# Design review: a nanobody against a HotDog ACOT-type domain-containing protein

Target, a HotDog ACOT-type domain-containing protein: MWWDSRRVSARSIVREMSEPRSSEPVVLLNEVFPGDTNALDTLFGGRLMSIMDTAAGMAASQFAHNEFVTVSVDALKFKRPAYQGDVIRTIATVVWTSRRTVGVLVRSCRMTRSNWDPEEICSGFFFMVAIDDSMRPVEVPQFNPTSEEQKELWNSAQRARDAMR

Starting nanobody, numbered sequentially along the chain: EVQLVESGGGLVQPGRSLTLSCAASGFTVSNYRMGWYRQAPGKQRELVAAILGRRTYYADSVKGRFTISRDNAKNSIYLQMNSLRPEDTALYYCAALKLGIFDDERYWGQGTQVTVSS

Predicted starting complex, target first:
Amino acid sequence: MWWDSRRVSARSIVREMSEPRSSEPVVLLNEVFPGDTNALDTLFGGRLMSIMDTAAGMAASQFAHNEFVTVSVDALKFKRPAYQGDVIRTIATVVWTSRRTVGVLVRSCRMTRSNWDPEEICSGFFFMVAIDDSMRPVEVPQFNPTSEEQKELWNSAQRARDAMR
Amino acid sequence: EVQLVESGGGLVQPGRSLTLSCAASGFTVSNYRMGWYRQAPGKQRELVAAILGRRTYYADSVKGRFTISRDNAKNSIYLQMNSLRPEDTALYYCAALKLGIFDDERYWGQGTQVTVSS
């Protein structure tokens, strides 16, 4: 999978956090290249999922300073296609935690070359388990929602996780 | 039904190489942490190598000598064992670990014997 983009680098999206008491969003920007699309010039769903998973992992690592693996993706909503030449903005935010797992809300938007107004194309919750060097689960810091928006996102992630059980 | 079938064990001289194979059925190996464990007589079973996505792990005793790999098309994992030593003698098990949000599920093969002896 080709990750390099004329518009995005890993350096532009990473913010070092010494104390993960709050959840700060991670933002990725990607350009949709011809190799990322089907015969109708629409972005492959698998490529979009890879972009979103990468953003989720970075958000989780920024929050808890661990390596993470995705164990489930839930409440995935594909709203609109994206096309060759679009710029994809993906925002990932930790909104939920359990003992060893974080729930990351990931939203991707497209922007056209002629109009840079974002239009949401996909959203979902990525549930990620913290792991050590032997890939054994380890505990994570807890996210404590304080605003009404944070509490609603927590409840939405909880419902999404519970529906999978 | 989950099944793990190991093969490739045998008797080899010190310094030689051997490749173990594990064919999986009932699940997709790329979705699991796959691993090789070994148990020598009178000892506890120990994790030798593991693979999850693009991540790998090796026990210190085998680093630089053993290599784990995965073939998604064949739904299999392998353990390439180079520079074998008598202390590598053990029953080698393939294992699959499904990490969950709360709990993990682990499955084992029946094992394949590796004996390193002059």

None of these binders was made or assayed; all structures and binding outcomes are predictions.

## Variant 1

Arg33→Gln in CDR1, with Ile101→Leu and Phe102→Thr in CDR3, outperformed the starting design in silico and became the template. Gln33 stayed against target Met135 but lacked arginine's hydrogen bond to the Ser134 backbone. Leu101 kept target Phe127 and Arg161, traded Trp96 and Thr101 for Val71 and Met164, and lost its backbone hydrogen bonds.

The smaller Thr102 only grazed target Arg161 and Arg165 and no longer bonded to Arg100. Elsewhere, binder Leu99 gained target Val129, while binder Arg55 lost Ile131. With so many losses, the contacts do not readily explain the gain.

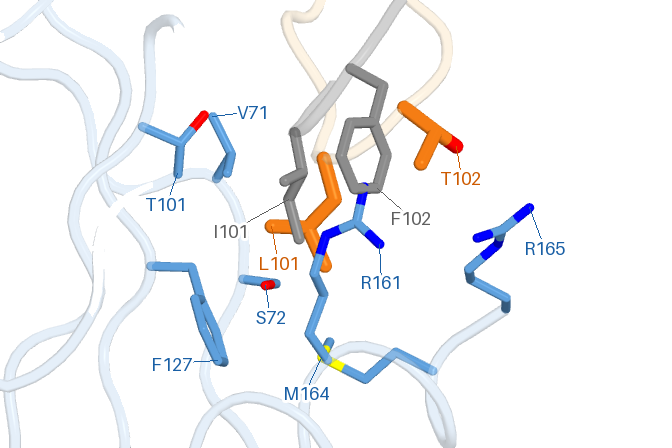
Ile101→Leu and Phe102→Thr near target Phe127, Arg161 and Met164, with old side chains gray, new ones orange and target residues blue. Here and below, any dashes link polar atoms that lie close in one sampled model; the text counts only contacts that most of the models share.

## Variant 2

Thr56→Ile, alone in CDR2, ranked higher than the template and was carried forward. Both side chains merely brushed target Met135. Isoleucine may suit the loop or its nonpolar surroundings better, but no new contact accounted for the result.

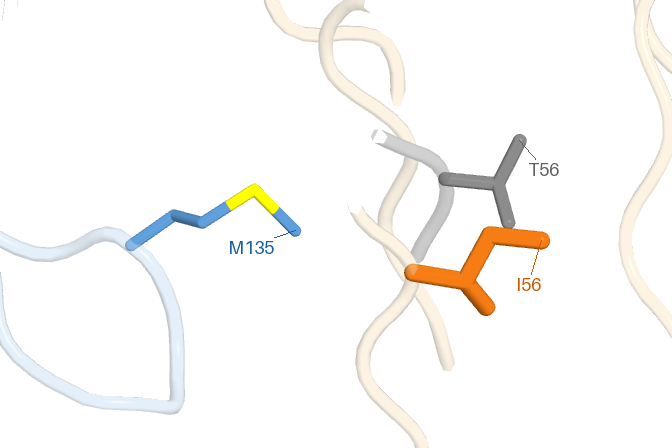
Thr56→Ile beside target Met135.

## Variant 3

Two reversions, Gln33→Arg and Leu101→Ile, came with Arg106→Glu in CDR3. Together they outperformed the template in silico and replaced it.

Arg106 had lacked a steady partner, whereas Glu106 formed a salt bridge with target Arg136. This may have offset the cost of placing binder Arg33 near that same positive charge as it regained its bond to the target's Ser134 backbone. Ile101 recovered packing against target Trp96 and a backbone bond to Thr101, and binder Thr102 gained a backbone bond to target Arg100. No single substitution can be credited.

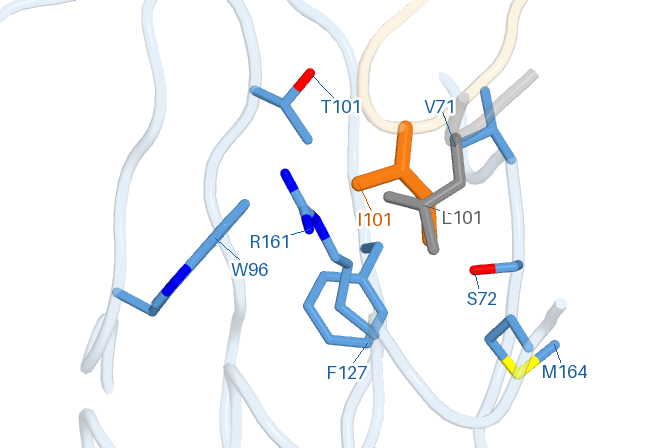
Leu101→Ile among target Trp96, Thr101, Phe127, Arg161 and Met164.

## Variant 4

With Arg33→Gln, Arg55→Tyr and Ile101→Val, the design ranked far lower, and the template stood. No reliable binding pose emerged. Tyrosine could not reproduce Arg55's salt bridge with target Glu67, and valine offered less bulk to the hydrophobic patch around target Trp96 and Phe127. Either loss could have mattered, while Gln33 had been compatible with a pose earlier.

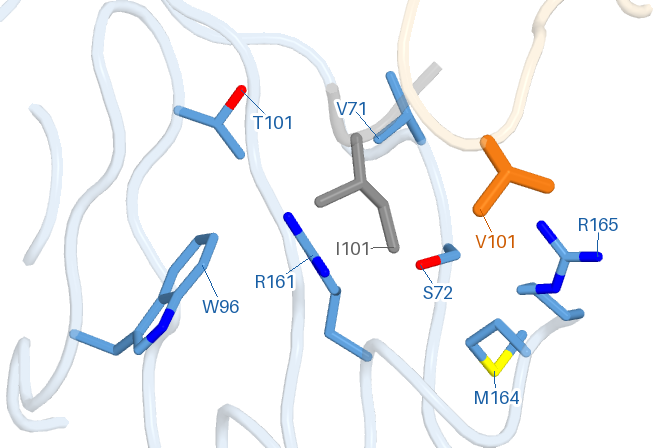
Ile101→Val, overlaid on the template's pose, near target Val71, Trp96 and Met164.

## Variant 5

Leu52→Phe in CDR2, with Leu99→Val and Thr102→Asn in CDR3, underperformed by a wide margin in silico and was set aside. Phe52 kept target Val69 but lost Met135, while Val99 held Pro137 and added Val129. Asn102 hydrogen-bonded to target Ser98 in place of Arg100 and Arg161.

Binder Tyr57 and Ile101 also lost contact with target Met135 and Met164, respectively. The new contacts apparently did not make up for poorer packing on these methionines.

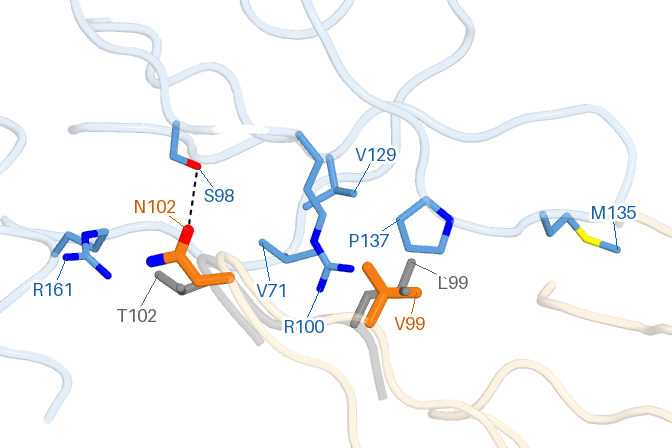
Leu99→Val and Thr102→Asn with target Ser98, Arg100, Val129, Pro137 and Arg161.

## Variant 6

The combination of Arg33→Thr, Tyr57→Asp and Gly100→Ala ranked far below the template and could not be placed confidently on the target. Tyr57 had lain across target Asp133, Ser134 and Met135, so aspartate would remove an aromatic surface and bring like charges together. Alanine might also hinder the conformation that let binder Gly100 make its backbone bond to target Arg100.

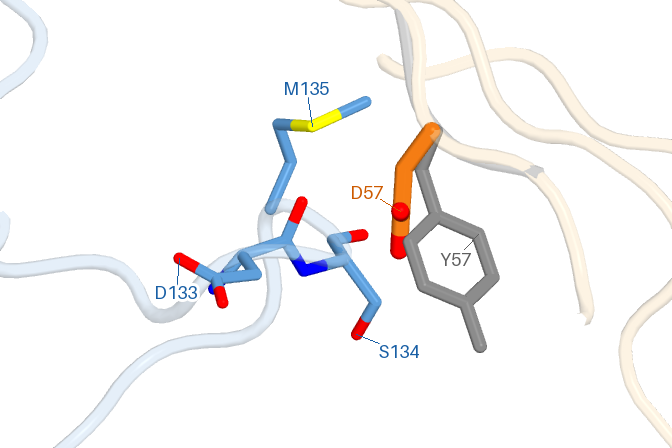
Tyr57→Asp, laid onto the template's pose, beside target Asp133, Ser134 and Met135.

## Variant 7

Arg33→Gln, Ile56→Thr and Asp104→Glu greatly underperformed in silico, leaving the pose uncertain. Asp104 had formed a salt bridge with target Arg100, and glutamate keeps the charge but extends it by one carbon. Since Gln33 and Thr56 had coexisted in variant 1, that extra length is a plausible cause, though it was not tested alone.

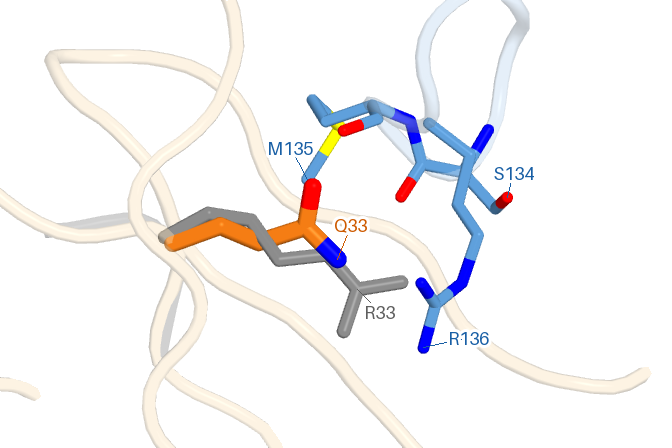
Arg33→Gln, superimposed on the template's pose, near target Ser134, Met135 and Arg136.

## Variant 8

A variant carrying Arg33→Glu, Leu52→Trp and Thr102→Val ranked much lower and gave no dependable complex. Glutamate cannot donate Arg33's hydrogen bond to the target backbone, and valine lacks a hydroxyl to bond with target Arg161. Tryptophan may also have been too large for Leu52's place against target Val69 and Met135.

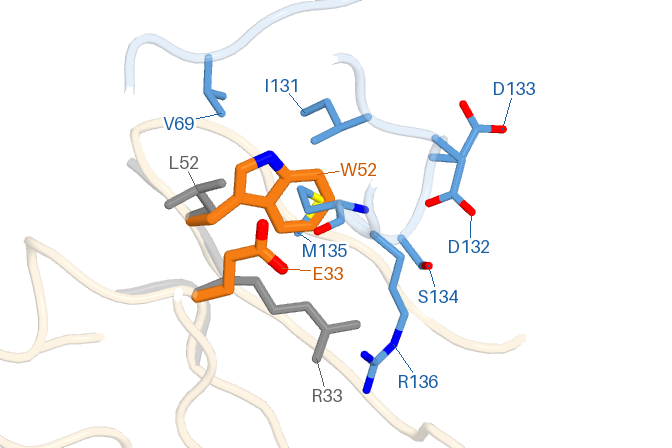
Arg33→Glu and Leu52→Trp, overlaid on the template's pose, with target Val69, Ser134, Met135 and Arg136.

## Variant 9

On its own, Asp103→Tyr in CDR3 underperformed the template heavily in silico. Asp103 had only skimmed target Arg100, and tyrosine found no steady partner. However, binder Gly100 and Thr102 both lost their backbone bonds to that arginine, suggesting that aspartate helped hold the loop in position.

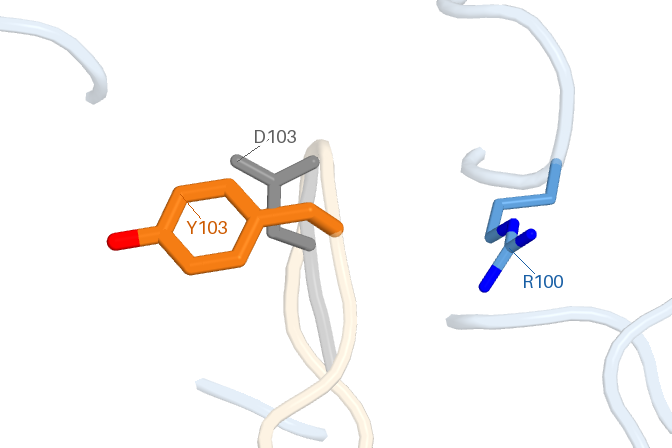
Asp103→Tyr next to target Arg100.

## Variant 10

The single CDR2 substitution Ile51→Glu ranked far lower, with no trustworthy pose. Ile51 had made only marginal contact with target Met135, which hardly explains the drop. This position usually faces a nanobody's core, where a charge could disturb the support for CDR2.

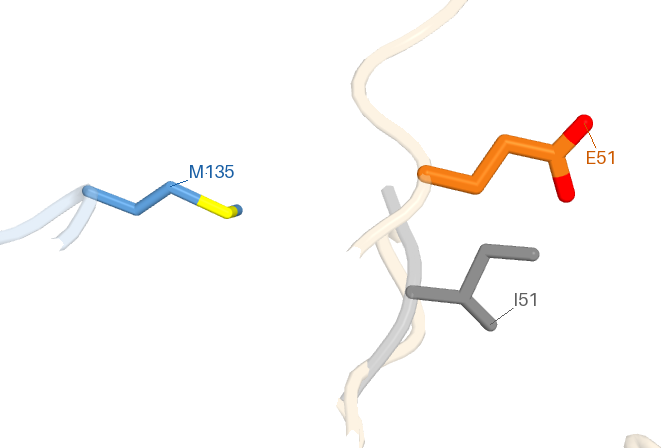
Ile51→Glu near target Met135.

## Variant 11

Together, Arg33→Leu, Gly100→Leu and Thr102→Tyr fell far below the template in rank and yielded no convincing pose. Binder Gly100 and Thr102 had both made backbone bonds to target Arg100, and bulky replacements may have prevented that close approach. Leu33 would also forfeit arginine's bond to target Ser134.

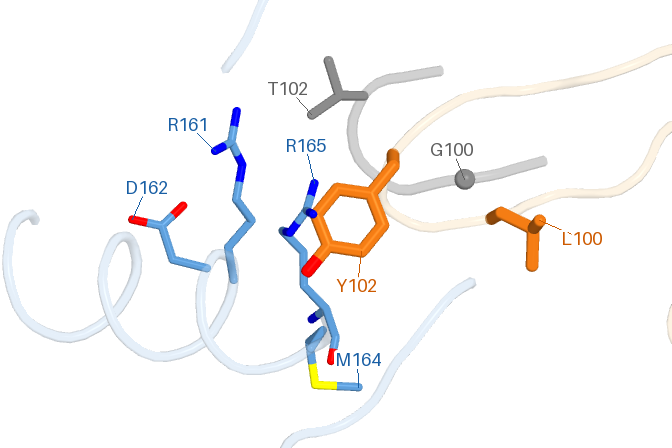
Gly100→Leu and Thr102→Tyr, laid onto the template's pose, near target Arg161, Met164 and Arg165.

## Variant 12

Ile51→Thr, Leu52→Ile and Glu106→Ile underperformed severely in silico, so variant 3 remained the template. The binding mode was unresolved. Ile106 could not keep the salt bridge with target Arg136, Thr51 put polarity in a probably buried position, and Ile52 changed the shape facing target Val69 and Met135. Their effects cannot be separated.

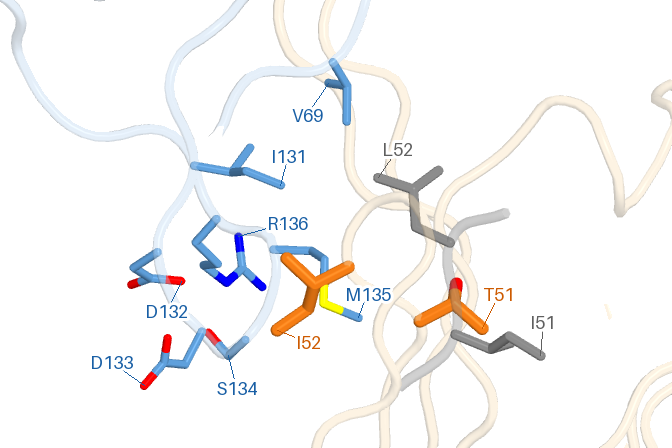
Ile51→Thr and Leu52→Ile, superimposed on the template's pose, near target Val69, Ile131 and Met135.

## Variant 13

Arg55→Leu in CDR2, with Leu97→Thr and Thr102→Asp in CDR3, ranked higher and became the template. Leu55 stayed against target Met135 but gave up the Glu67 salt bridge, the Phe68 backbone bond and packing on Ile131. Binder position 97 went from faint contact to no steady contact. Asp102 replaced threonine's hydrogen bonds with a salt bridge to target Arg161.

Target Met135 lost binder Leu52 but gained Ala50 and Arg33. The latter now bonded to the methionine's backbone instead of Ser134's and no longer sat close to target Arg136. Better charge matching may explain the gain, but the credit belongs to the set.

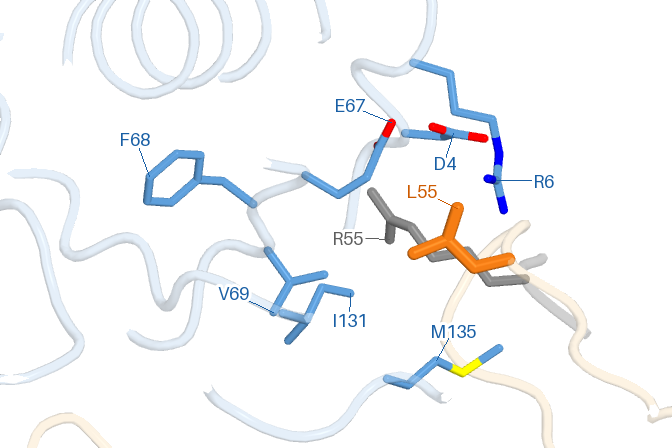
Arg55→Leu with target Glu67, Phe68, Ile131 and Met135.

## Variant 14

With Arg33→Gln, Leu52→Ile and Leu55→Phe, the design ranked far lower than the new template and had no reliable placement. Glutamine probably could not reach the target's Met135 backbone as Arg33 had. A differently branched side chain at 52 and a ring at 55 may also have crowded CDR2 against target Val69 and Met135.

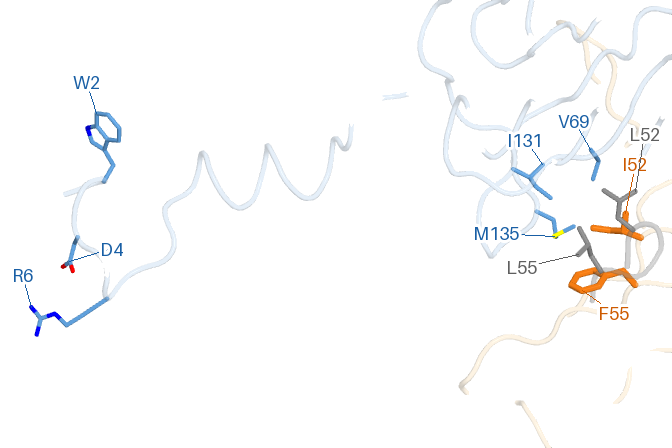
Leu52→Ile and Leu55→Phe near target Val69, Ile131 and Met135.

## Variant 15

Leu52→Ile, Ile56→Thr and Ile101→Leu underperformed in silico and were not kept. Ile52 retained target Val69 and added Met135, which also gained binder Tyr57 but lost Ala50 and Leu55. Leu101 picked up target Val71 but lost packing on Trp96, Thr101 and Met164, along with its backbone bond to Arg100. That altered fit may have contributed, as may undoing the substitution favored in variant 2.

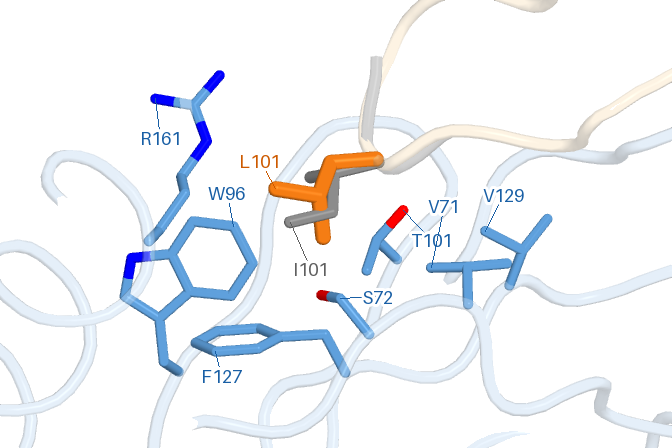
Ile101→Leu among target Val71, Trp96, Thr101, Phe127 and Arg161.

## The resulting design

Variant 13 was the best overall, ranking far higher than the start with a confidently predicted interface. It carried Arg55→Leu, Thr56→Ile, Leu97→Thr, Phe102→Asp and Arg106→Glu.

Final sequence: EVQLVESGGGLVQPGRSLTLSCAASGFTVSNYRMGWYRQAPGKQRELVAAILGRLIYYADSVKGRFTISRDNAKNSIYLQMNSLRPEDTALYYCAATKLGIDDDEEYWGQGTQVTVSS

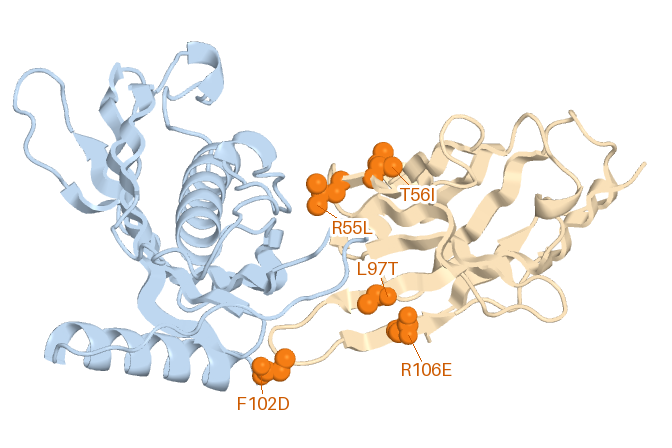
The final complex, with the target pale blue, the binder pale orange and side chains that differ from the start as orange spheres.

## What this target wants from a binder

The predictions favored a CDR3 with a hydrophobic anchor beside acidic residues. Binder Ile101 packed against target Trp96, Thr101, Phe127, Arg161 and Met164, while Asp102 and Asp104 paired with target Arg161 and Arg100, respectively. Binder Gly100, Ile101 and Asp103 made backbone bonds to Arg100, and Leu99 covered target Pro137.

A second patch centered on target Met135, met by binder Arg33, Ala50 and Leu55, with Leu52 on target Val69 and Tyr57 on Ser134. Isoleucine was preferred at binder positions 51 and 56 despite little direct contact.

The clearest substitutions to avoid, each modelled alone, were glutamate at binder position 51 and tyrosine at 103. Combined substitutions argued more tentatively against aromatics at 52, any side chain at 100, an acid at 57 and a longer acid at 104.